The target is the bacterial ATP synthase subunit delta.

Target sequence: MKYVDPVITERYARALFQAAKRLGAVAQIRNDVAILEGLTGLRGKLQVFLDSPAITTEAKQALIDKALKPHVCPLLYRLLVLLLQKGRMEYLQAILHRFKVLADRDEGILDAVVVTARQLGEFEQVRLQTALEAFAKARLRIQYRVDPRVIGGVRFQCGDVLLDDTIRGRLDEIRQRLEAAALR

Starting binder sequence: SEERRKEEREIYLLLIKIFGKLYGFSKEQEEYAERRLDEIMEKYPGSNLLETLKTLDNLFDVIGELKKQN

Backbone model:
Amino acid sequence: MKYVDPVITERYARALFQAAKRLGAVAQIRNDVAILEGLTGLRGKLQVFLDSPAITTEAKQALIDKALKPHVCPLLYRLLVLLLQKGRMEYLQAILHRFKVLADRDEGILDAVVVTARQLGEFEQVRLQTALEAFAKARLRIQYRVDPRVIGGVRFQCGDVLLDDTIRGRLDEIRQRLEAAALR
Amino acid sequence: SEERRKEEREIYLLLIKIFGKLYGFSKEQEEYAERRLDEIMEKYPGSNLLETLKTLDNLFDVIGELKKQN
């Protein structure tokens, strides 16, 4: 087992993860990594080739460009090229392992903002979070904000989805879902 | 495409030559690896990442067999 600097590994893995989240590519990278990890002997052999000083950078780049680039997600391809350019290809396995850990921890949790006209009480927050999680079909990390200019409604934003429920009918729908969740 | 598959084959042949030089393969060993590569590429058309990685995995297995002979 080759050791690598865990500080450098963490920096690359977090940068990859943040870029993947911003671009919506976390699942694509997880799939590519799972395929690579399923071929248990290949990781070591490929890493020996890519890390060898006896093999020219041109030959390494040709493998990446001609065999891998057409099939890996673009962000992973860019990581491979960056690691080759920095002479840090020996970090690849550790970076992808750490990326998987970061992605597993974040899996199923979406960041969301809820804006209400009045501060919500503790019970109201629990009920609203439960209803919004059922609507979103995901766990949510909700930031609650108060804006008195929001009249008769709840503004909910999660990623690119914006729900601005300022019409009475939409409030009743949310209220009905909260009531249904309480009966359960 | 046929052109992409030809380019893939060229890079796999380059791998055989590189490891052949590194591990001291005879001409007969390199020819065997090339025949095995053609069989592997027929089995795995290279249409996705999995097939490409299986091609590489099988090719490295062939290279490993030959290394052990030396």

Every structure and binding outcome described here is computed, and none is measured in an experiment.

Does the binder substitution G64E strengthen the predicted hold on the target? Yes, it does. Neither the old glycine nor the new glutamate, in the binder's third helix, makes a steady target contact. Elsewhere, binder Glu7 loses its salt bridge to target Lys66, and binder Ile18 and Leu53 ease away from target Ile55 and Leu42. The contacts do not explain the gain, although glutamate generally suits a helix better than flexible glycine does. This variant becomes the current lead.

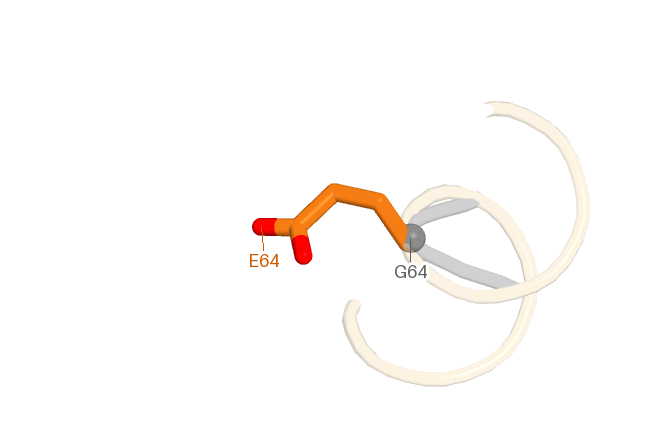
G64E is shown with the old binder laid onto the new pose, the old residue in gray and the new in orange, and no target residue (blue in these close-ups) near enough to draw. Only one of the repeated predictions is pictured each time, with dashes for its possible hydrogen bonds; only those that persist from model to model count as bonds in the text.

True or false: I18Y+G46S would outperform the current lead in predicted binding. False, it would underperform, and the variant has no reliable pose. In the lead, binder Ile18 in the first helix only grazes target Ile55 and Ala59, while the backbone of binder Gly46, in a loop, hydrogen-bonds to target His71. Tyrosine may be too bulky, or serine may disturb a loop shape that glycine allows. The two effects cannot be separated here, and neither substitution is kept.

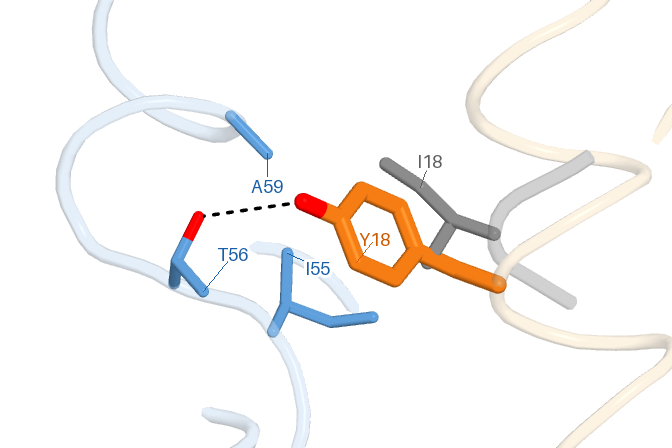
I18Y is shown beside target Ile55, Thr56 and Ala59.

Does modelled binding get worse or better with L49E+T52L? Much worse, most likely, with no dependable placement on the target. Binder Leu49, in the third helix, normally rests against target Asp32, Ile35, His71 and Val72, and nearby binder Thr52 touches target Ala67 and hydrogen-bonds to His71. Glutamate would bring a negative charge next to an aspartate and two hydrophobic side chains, while leucine lacks threonine's hydroxyl. Either could account for the loss, and the lead stays unchanged.

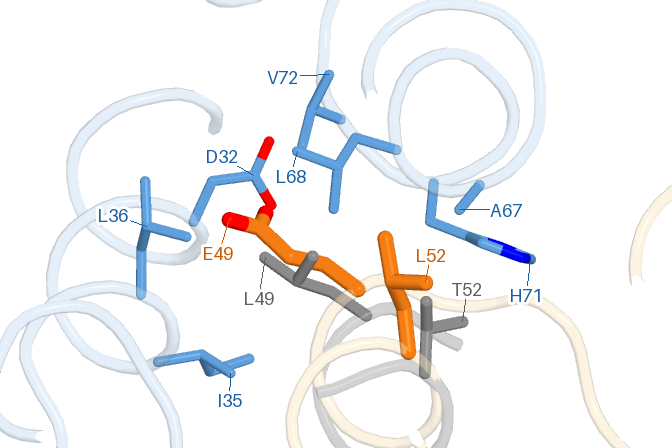
L49E+T52L is laid onto the earlier pose, with target Asp32, Ile35, Ala67, His71 and Val72 among the residues drawn.

In which direction does L50F+F60D push predicted binding? Downward, and the variant's position becomes uncertain. Both sites lie in the binder's third helix, where Leu50 meets target Ile35 and Phe60 lies against target Lys45 and Phe49. Aspartate might seem a good partner for that lysine, but it cannot replace a ring's broad hydrophobic surface. The larger side chain at position 50 may also contribute. The pair is dropped.

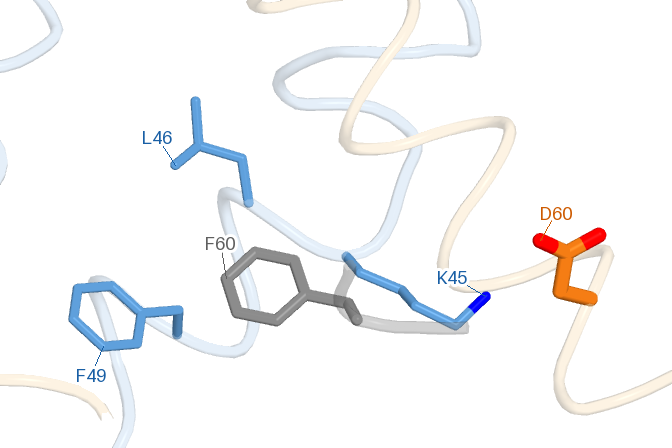
F60D is laid onto the earlier pose near target Lys45, Leu46 and Phe49.

Is L53A expected to increase the binder's affinity? No; essentially no change is expected. Binder Leu53, in the third helix, contacts target Ile35, Leu36 and Gly41, whereas the smaller alanine touches target Leu39. Binder Leu49 also picks up a contact with target Leu36, which may make up for the lost bulk. A residue with several contacts is therefore not always indispensable. With nothing gained, the lead retains Leu53.

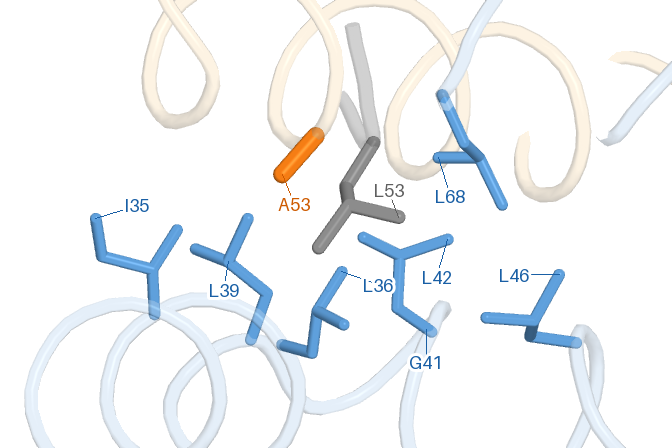
L53A is shown with surrounding target residues, including Ile35, Leu36, Leu39 and Gly41.

Does L49Y+D61T tighten the binder's modelled grip? No, predicted binding gets far weaker, and no trustworthy pose emerges. Tyrosine puts a large ring and a hydroxyl where binder Leu49 fits among target Asp32, Ile35, His71 and Val72. Farther along the same helix, neutral threonine cannot form the salt bridge that binder Asp61 makes with target Lys45. Crowding and the missing charge pair are both plausible causes, and neither substitution goes forward.

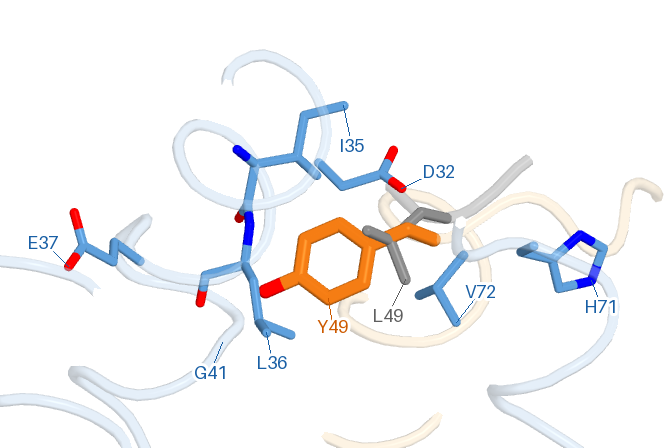
L49Y is laid onto the earlier pose, with target Asp32, Ile35, His71 and Val72 among its neighbors.

True or false: R4M would beat the current lead in computed binding. False, it would fall short. Near the start of the binder's first helix, arginine and methionine both lie against target Pro70, and the variant even restores the salt bridge from binder Glu7 to target Lys66. These contacts leave the decline unexplained, and they show that an extra salt bridge need not mean a better design. Arg4 stays.

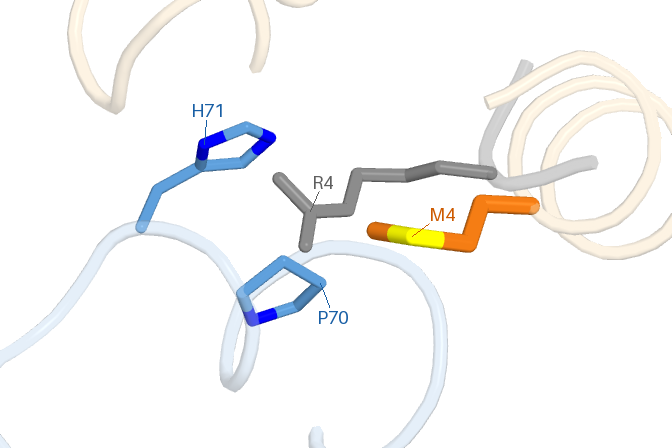
R4M is shown next to target Pro70 and His71.

Would predicted binding be worse or better with L49Y+F60L? Far worse, most likely, and the binder cannot be placed with confidence. Tyrosine again replaces binder Leu49 beside target Ile35 and Val72, while leucine offers less surface than binder Phe60 presents to target Lys45 and Phe49. Two steep losses now share L49Y, which casts suspicion on it, although each includes a second substitution. The lead is unchanged.

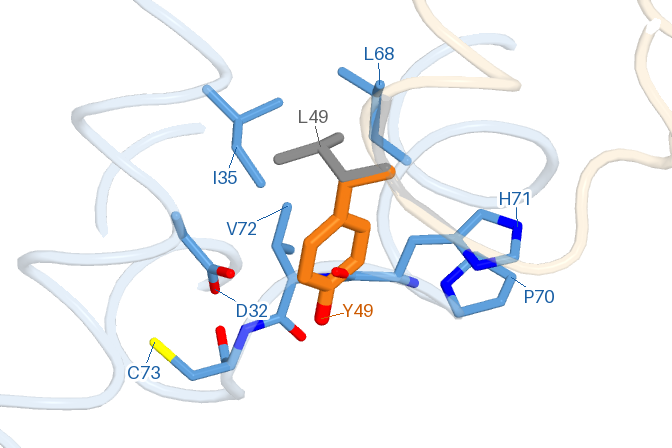
L49Y is laid onto the earlier pose amid target residues including Asp32, Ile35, Leu68, His71 and Val72.

In which direction does I11F+F19Y move computed binding? Sharply upward. Both positions are in the binder's first helix, and both keep their partners: residue 11 lies against target Ala62, Leu63 and Lys66, and residue 19 against target Phe49 and Ile55. Phenylalanine may cover its patch more fully than isoleucine, and tyrosine preserves an aromatic ring while adding a hydroxyl. The unchanged contacts do not reveal which matters more. Both are carried into the new lead.

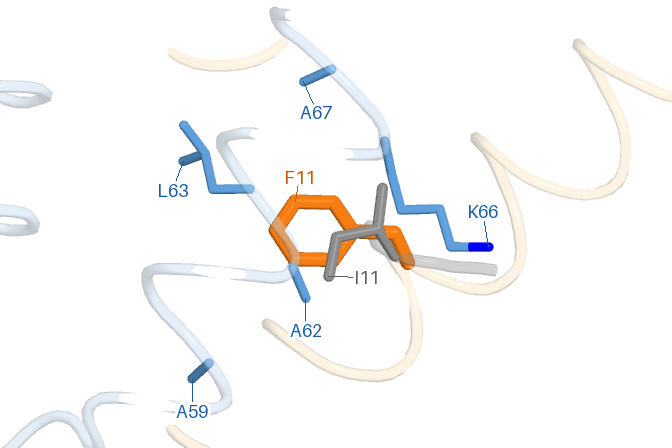
I11F is shown against target Ala59, Ala62, Leu63, Lys66 and Ala67.

Is F11L+D57N expected to raise affinity for the target? Yes, an increase is expected. Binder Leu11 reaches the same target Ala62, Leu63 and Lys66 as phenylalanine, so a ring appears unnecessary there. In the binder's third helix, Asn57 touches target Thr40 just as aspartate does, but without the negative charge, and binder Leu53 gains a contact with target Gly41. A subtly better fit is plausible, though the credit belongs to the pair. This variant takes over as the current lead.

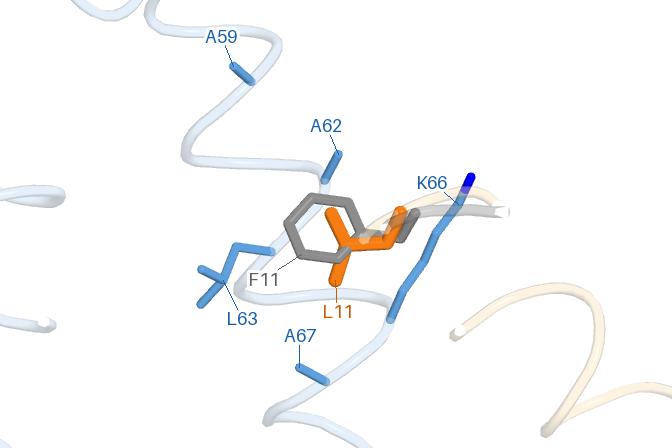
F11L is shown facing target Ala59, Ala62, Leu63, Lys66 and Ala67.

Does L11Q strengthen predicted binding? No, it gets much weaker, and the model finds no convincing pose. Binder Leu11 covers target Ala62, Leu63 and Lys66, a patch with plenty of nonpolar surface. Isoleucine, phenylalanine and leucine all make those contacts, so the likely problem is glutamine's polar amide, which is costly to bury without hydrogen-bond partners. Leu11 is retained.

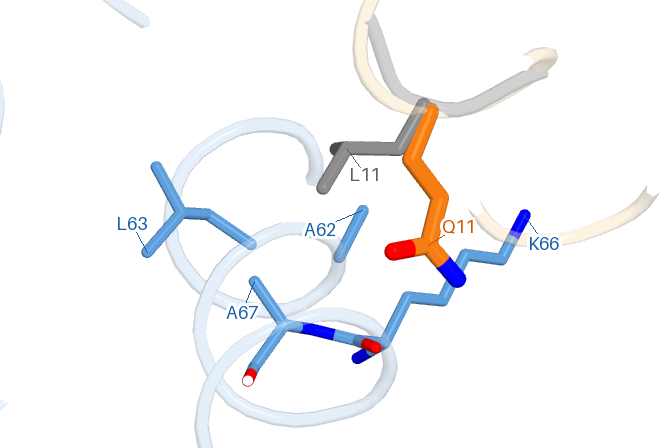
L11Q is laid onto the earlier pose beside target Ala62, Leu63, Lys66 and Ala67.

True or false: N57K+F60K would outdo the current lead in modelled binding. False, it would trail by a wide margin, with its pose unresolved. In the lead, binder Asn57 meets target Thr40, and binder Phe60 meets target Lys45 and Phe49. The variant removes the ring and introduces two positive charges near that target lysine, so repulsion and lost packing may both contribute. Neither lysine is adopted.

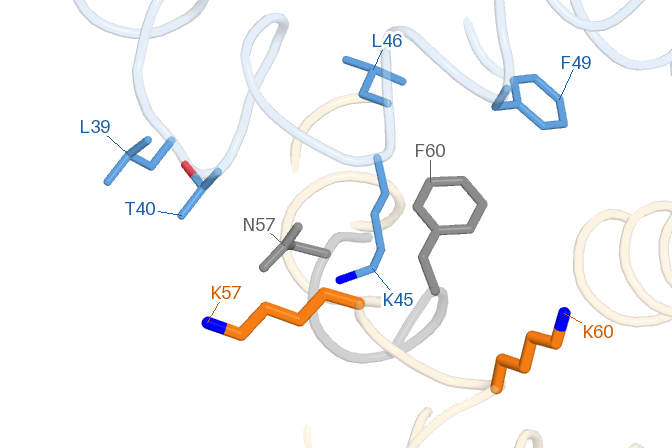
N57K+F60K is laid onto the earlier pose near target Leu39, Thr40, Lys45, Leu46 and Phe49.

Is binding predicted to get worse or better with Y19E? Much worse, most likely, and no reliable arrangement of the two proteins emerges. Binder Tyr19, like phenylalanine before it, sets a ring against target Phe49 and Ile55. Glutamate offers these hydrophobic residues a charged group instead. Since this is the only substitution, it is good evidence that the site favors a nonpolar face over an acid. The lead keeps Tyr19.

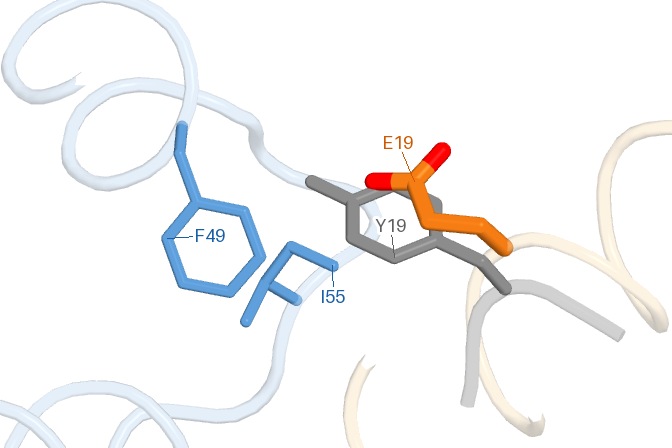
Y19E is laid onto the earlier pose next to target Phe49 and Ile55.

Which way does L15I+L49F push predicted binding? Steeply downward. Binder Ile15, in the first helix, still touches target Phe49, and the binder's new phenylalanine at position 49 keeps leucine's partners, target Asp32, Ile35, His71 and Val72. The one contact lost is between binder Asn57 and target Thr40, which hardly explains so large a drop. Both replacements are hydrophobic, so shape may matter at one or both sites. The two leucines remain.

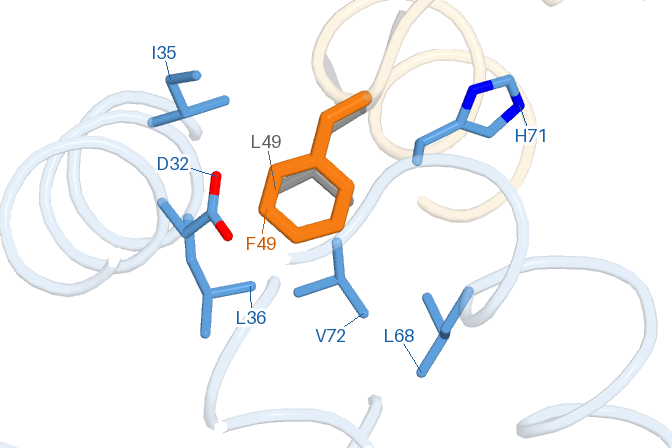
L49F is shown among target Asp32, Ile35, Leu36, Leu68, His71 and Val72.

Is E8G+T52I expected to increase affinity? No; a large decrease is expected. Binder Ile52 still lies against target Ala67 and His71, but the hydrogen bond that threonine makes to His71 is gone. Binder Glu8 only brushes target Lys66 and His71, and glycine makes no steady contact and may loosen the first helix. The missing hydrogen bond is an appealing explanation, but this pair does not isolate it. Both substitutions are discarded.

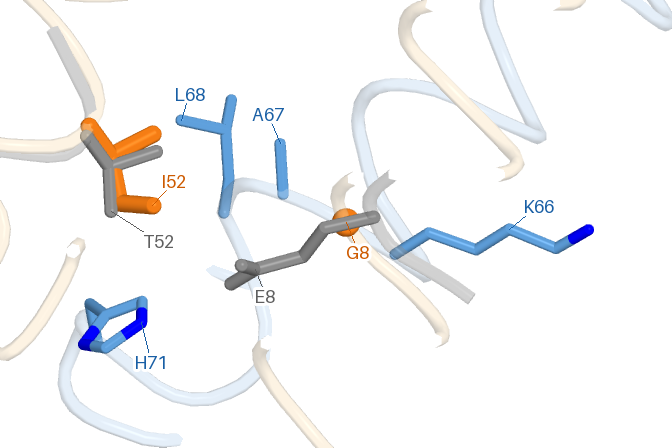
E8G+T52I is shown near target Lys66, Ala67, Leu68 and His71.

Does E64H strengthen the modelled hold on the target? No, it becomes far weaker. In the current lead, binder Glu64 makes only glancing contact with target Lys45, and histidine has no steady partner. Binder Leu53 shifts from target Thr40 and Gly41 to Leu39, and binder Asn57 also loses Thr40. Glutamate outperforms both glycine and histidine here, perhaps because its attraction to Lys45 helps position the third helix. Glu64 stays.

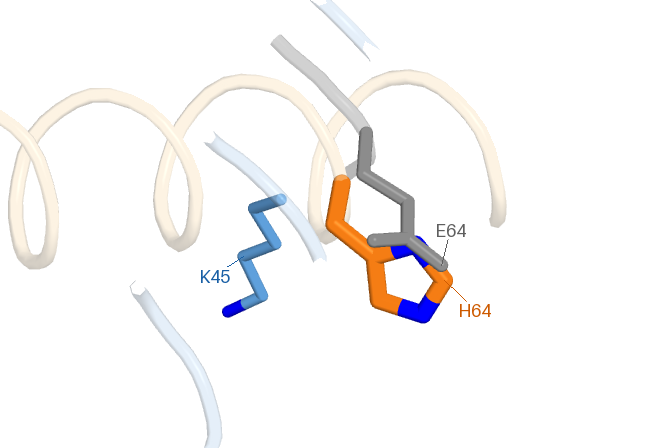
E64H is shown with target Lys45.

True or false: L15N would surpass the current lead in predicted binding. False, it would do far worse, and its placement is uncertain. Binder Leu15 rests against the ring of target Phe49. Asparagine is polar and less favorable in a helix, so it probably spoils that hydrophobic contact and may unsettle the helix too. Leu15 is kept.

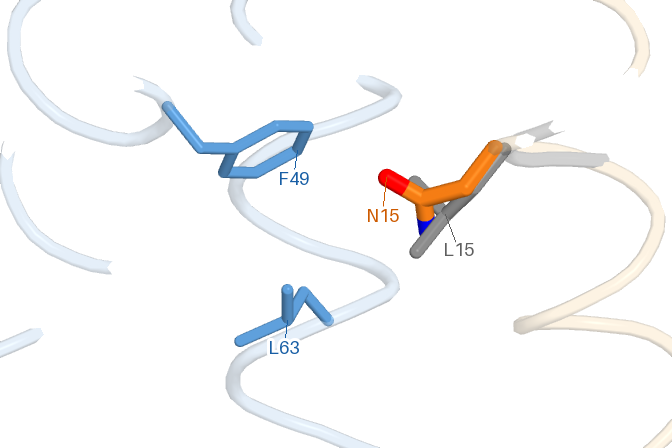
L15N is laid onto the earlier pose beside target Phe49 and Leu63.

Does computed binding get worse or better with I18F? Much worse, most likely, with no dependable pose. Binder Ile18 only skims target Ile55 and Ala59, so a larger side chain might seem a way to add contact. Yet both variants with a ring here lose ground, and this one has no second substitution to blame. A light contact may simply leave too little room for a ring. Ile18 remains.

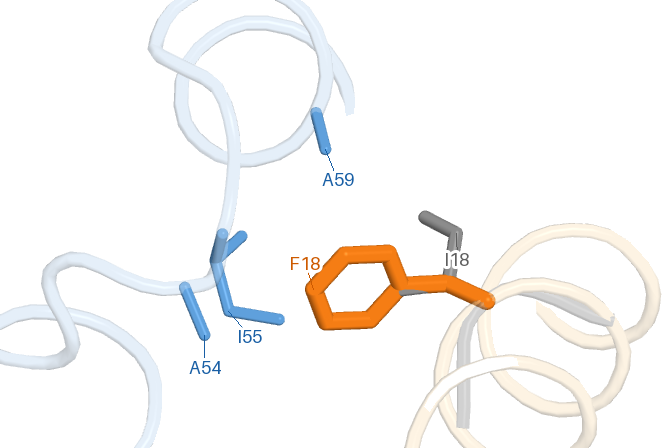
I18F is laid onto the earlier pose near target Ala54, Ile55 and Ala59.

The best design overall is the lead produced by F11L+D57N, which differs from the start by I11L+F19Y+D57N+G64E. It is predicted to bind far better than the starting design, and its interface is modelled with confidence.

Final binder sequence: SEERRKEERELYLLLIKIYGKLYGFSKEQEEYAERRLDEIMEKYPGSNLLETLKTLNNLFDVIEELKKQN

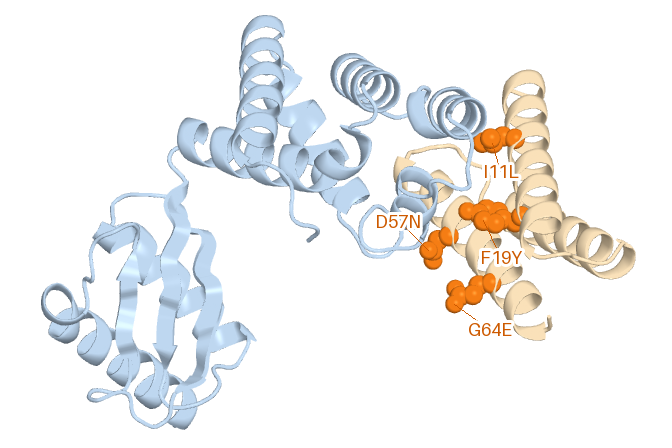
The whole final complex is shown with the target in pale blue, the binder in pale orange and the side chains that differ from the start as orange spheres.

For this target, the predictions favor hydrophobic side chains along the binder's first helix: leucine at 11 against target Ala62, Leu63 and Lys66, leucine at 15 against target Phe49, and an aromatic ring at 19 against target Phe49 and Ile55. Polar or charged replacements at these positions are strongly disfavored, as is phenylalanine in place of binder Ile18. Near target Pro70, arginine at binder position 4 is preferred to methionine.

In the binder's third helix, the predictions favor Leu49 beside target Ile35 and Val72, Phe60 against target Lys45 and Phe49, and Leu50 against target Ile35, while position 53 tolerates alanine. The favored polar features are hydrogen bonds from binder Thr52 and the Gly46 backbone to target His71, binder Asn57 beside target Thr40, and binder Asp61 and Glu64 near target Lys45. Apart from positions 53 and 64, this evidence comes from paired substitutions, so individual roles are less certain. With that caution, the predictions argue against rings or an acid at binder position 49, losing the hydroxyl at 52 or the ring at 60, and placing positive charge near target Lys45.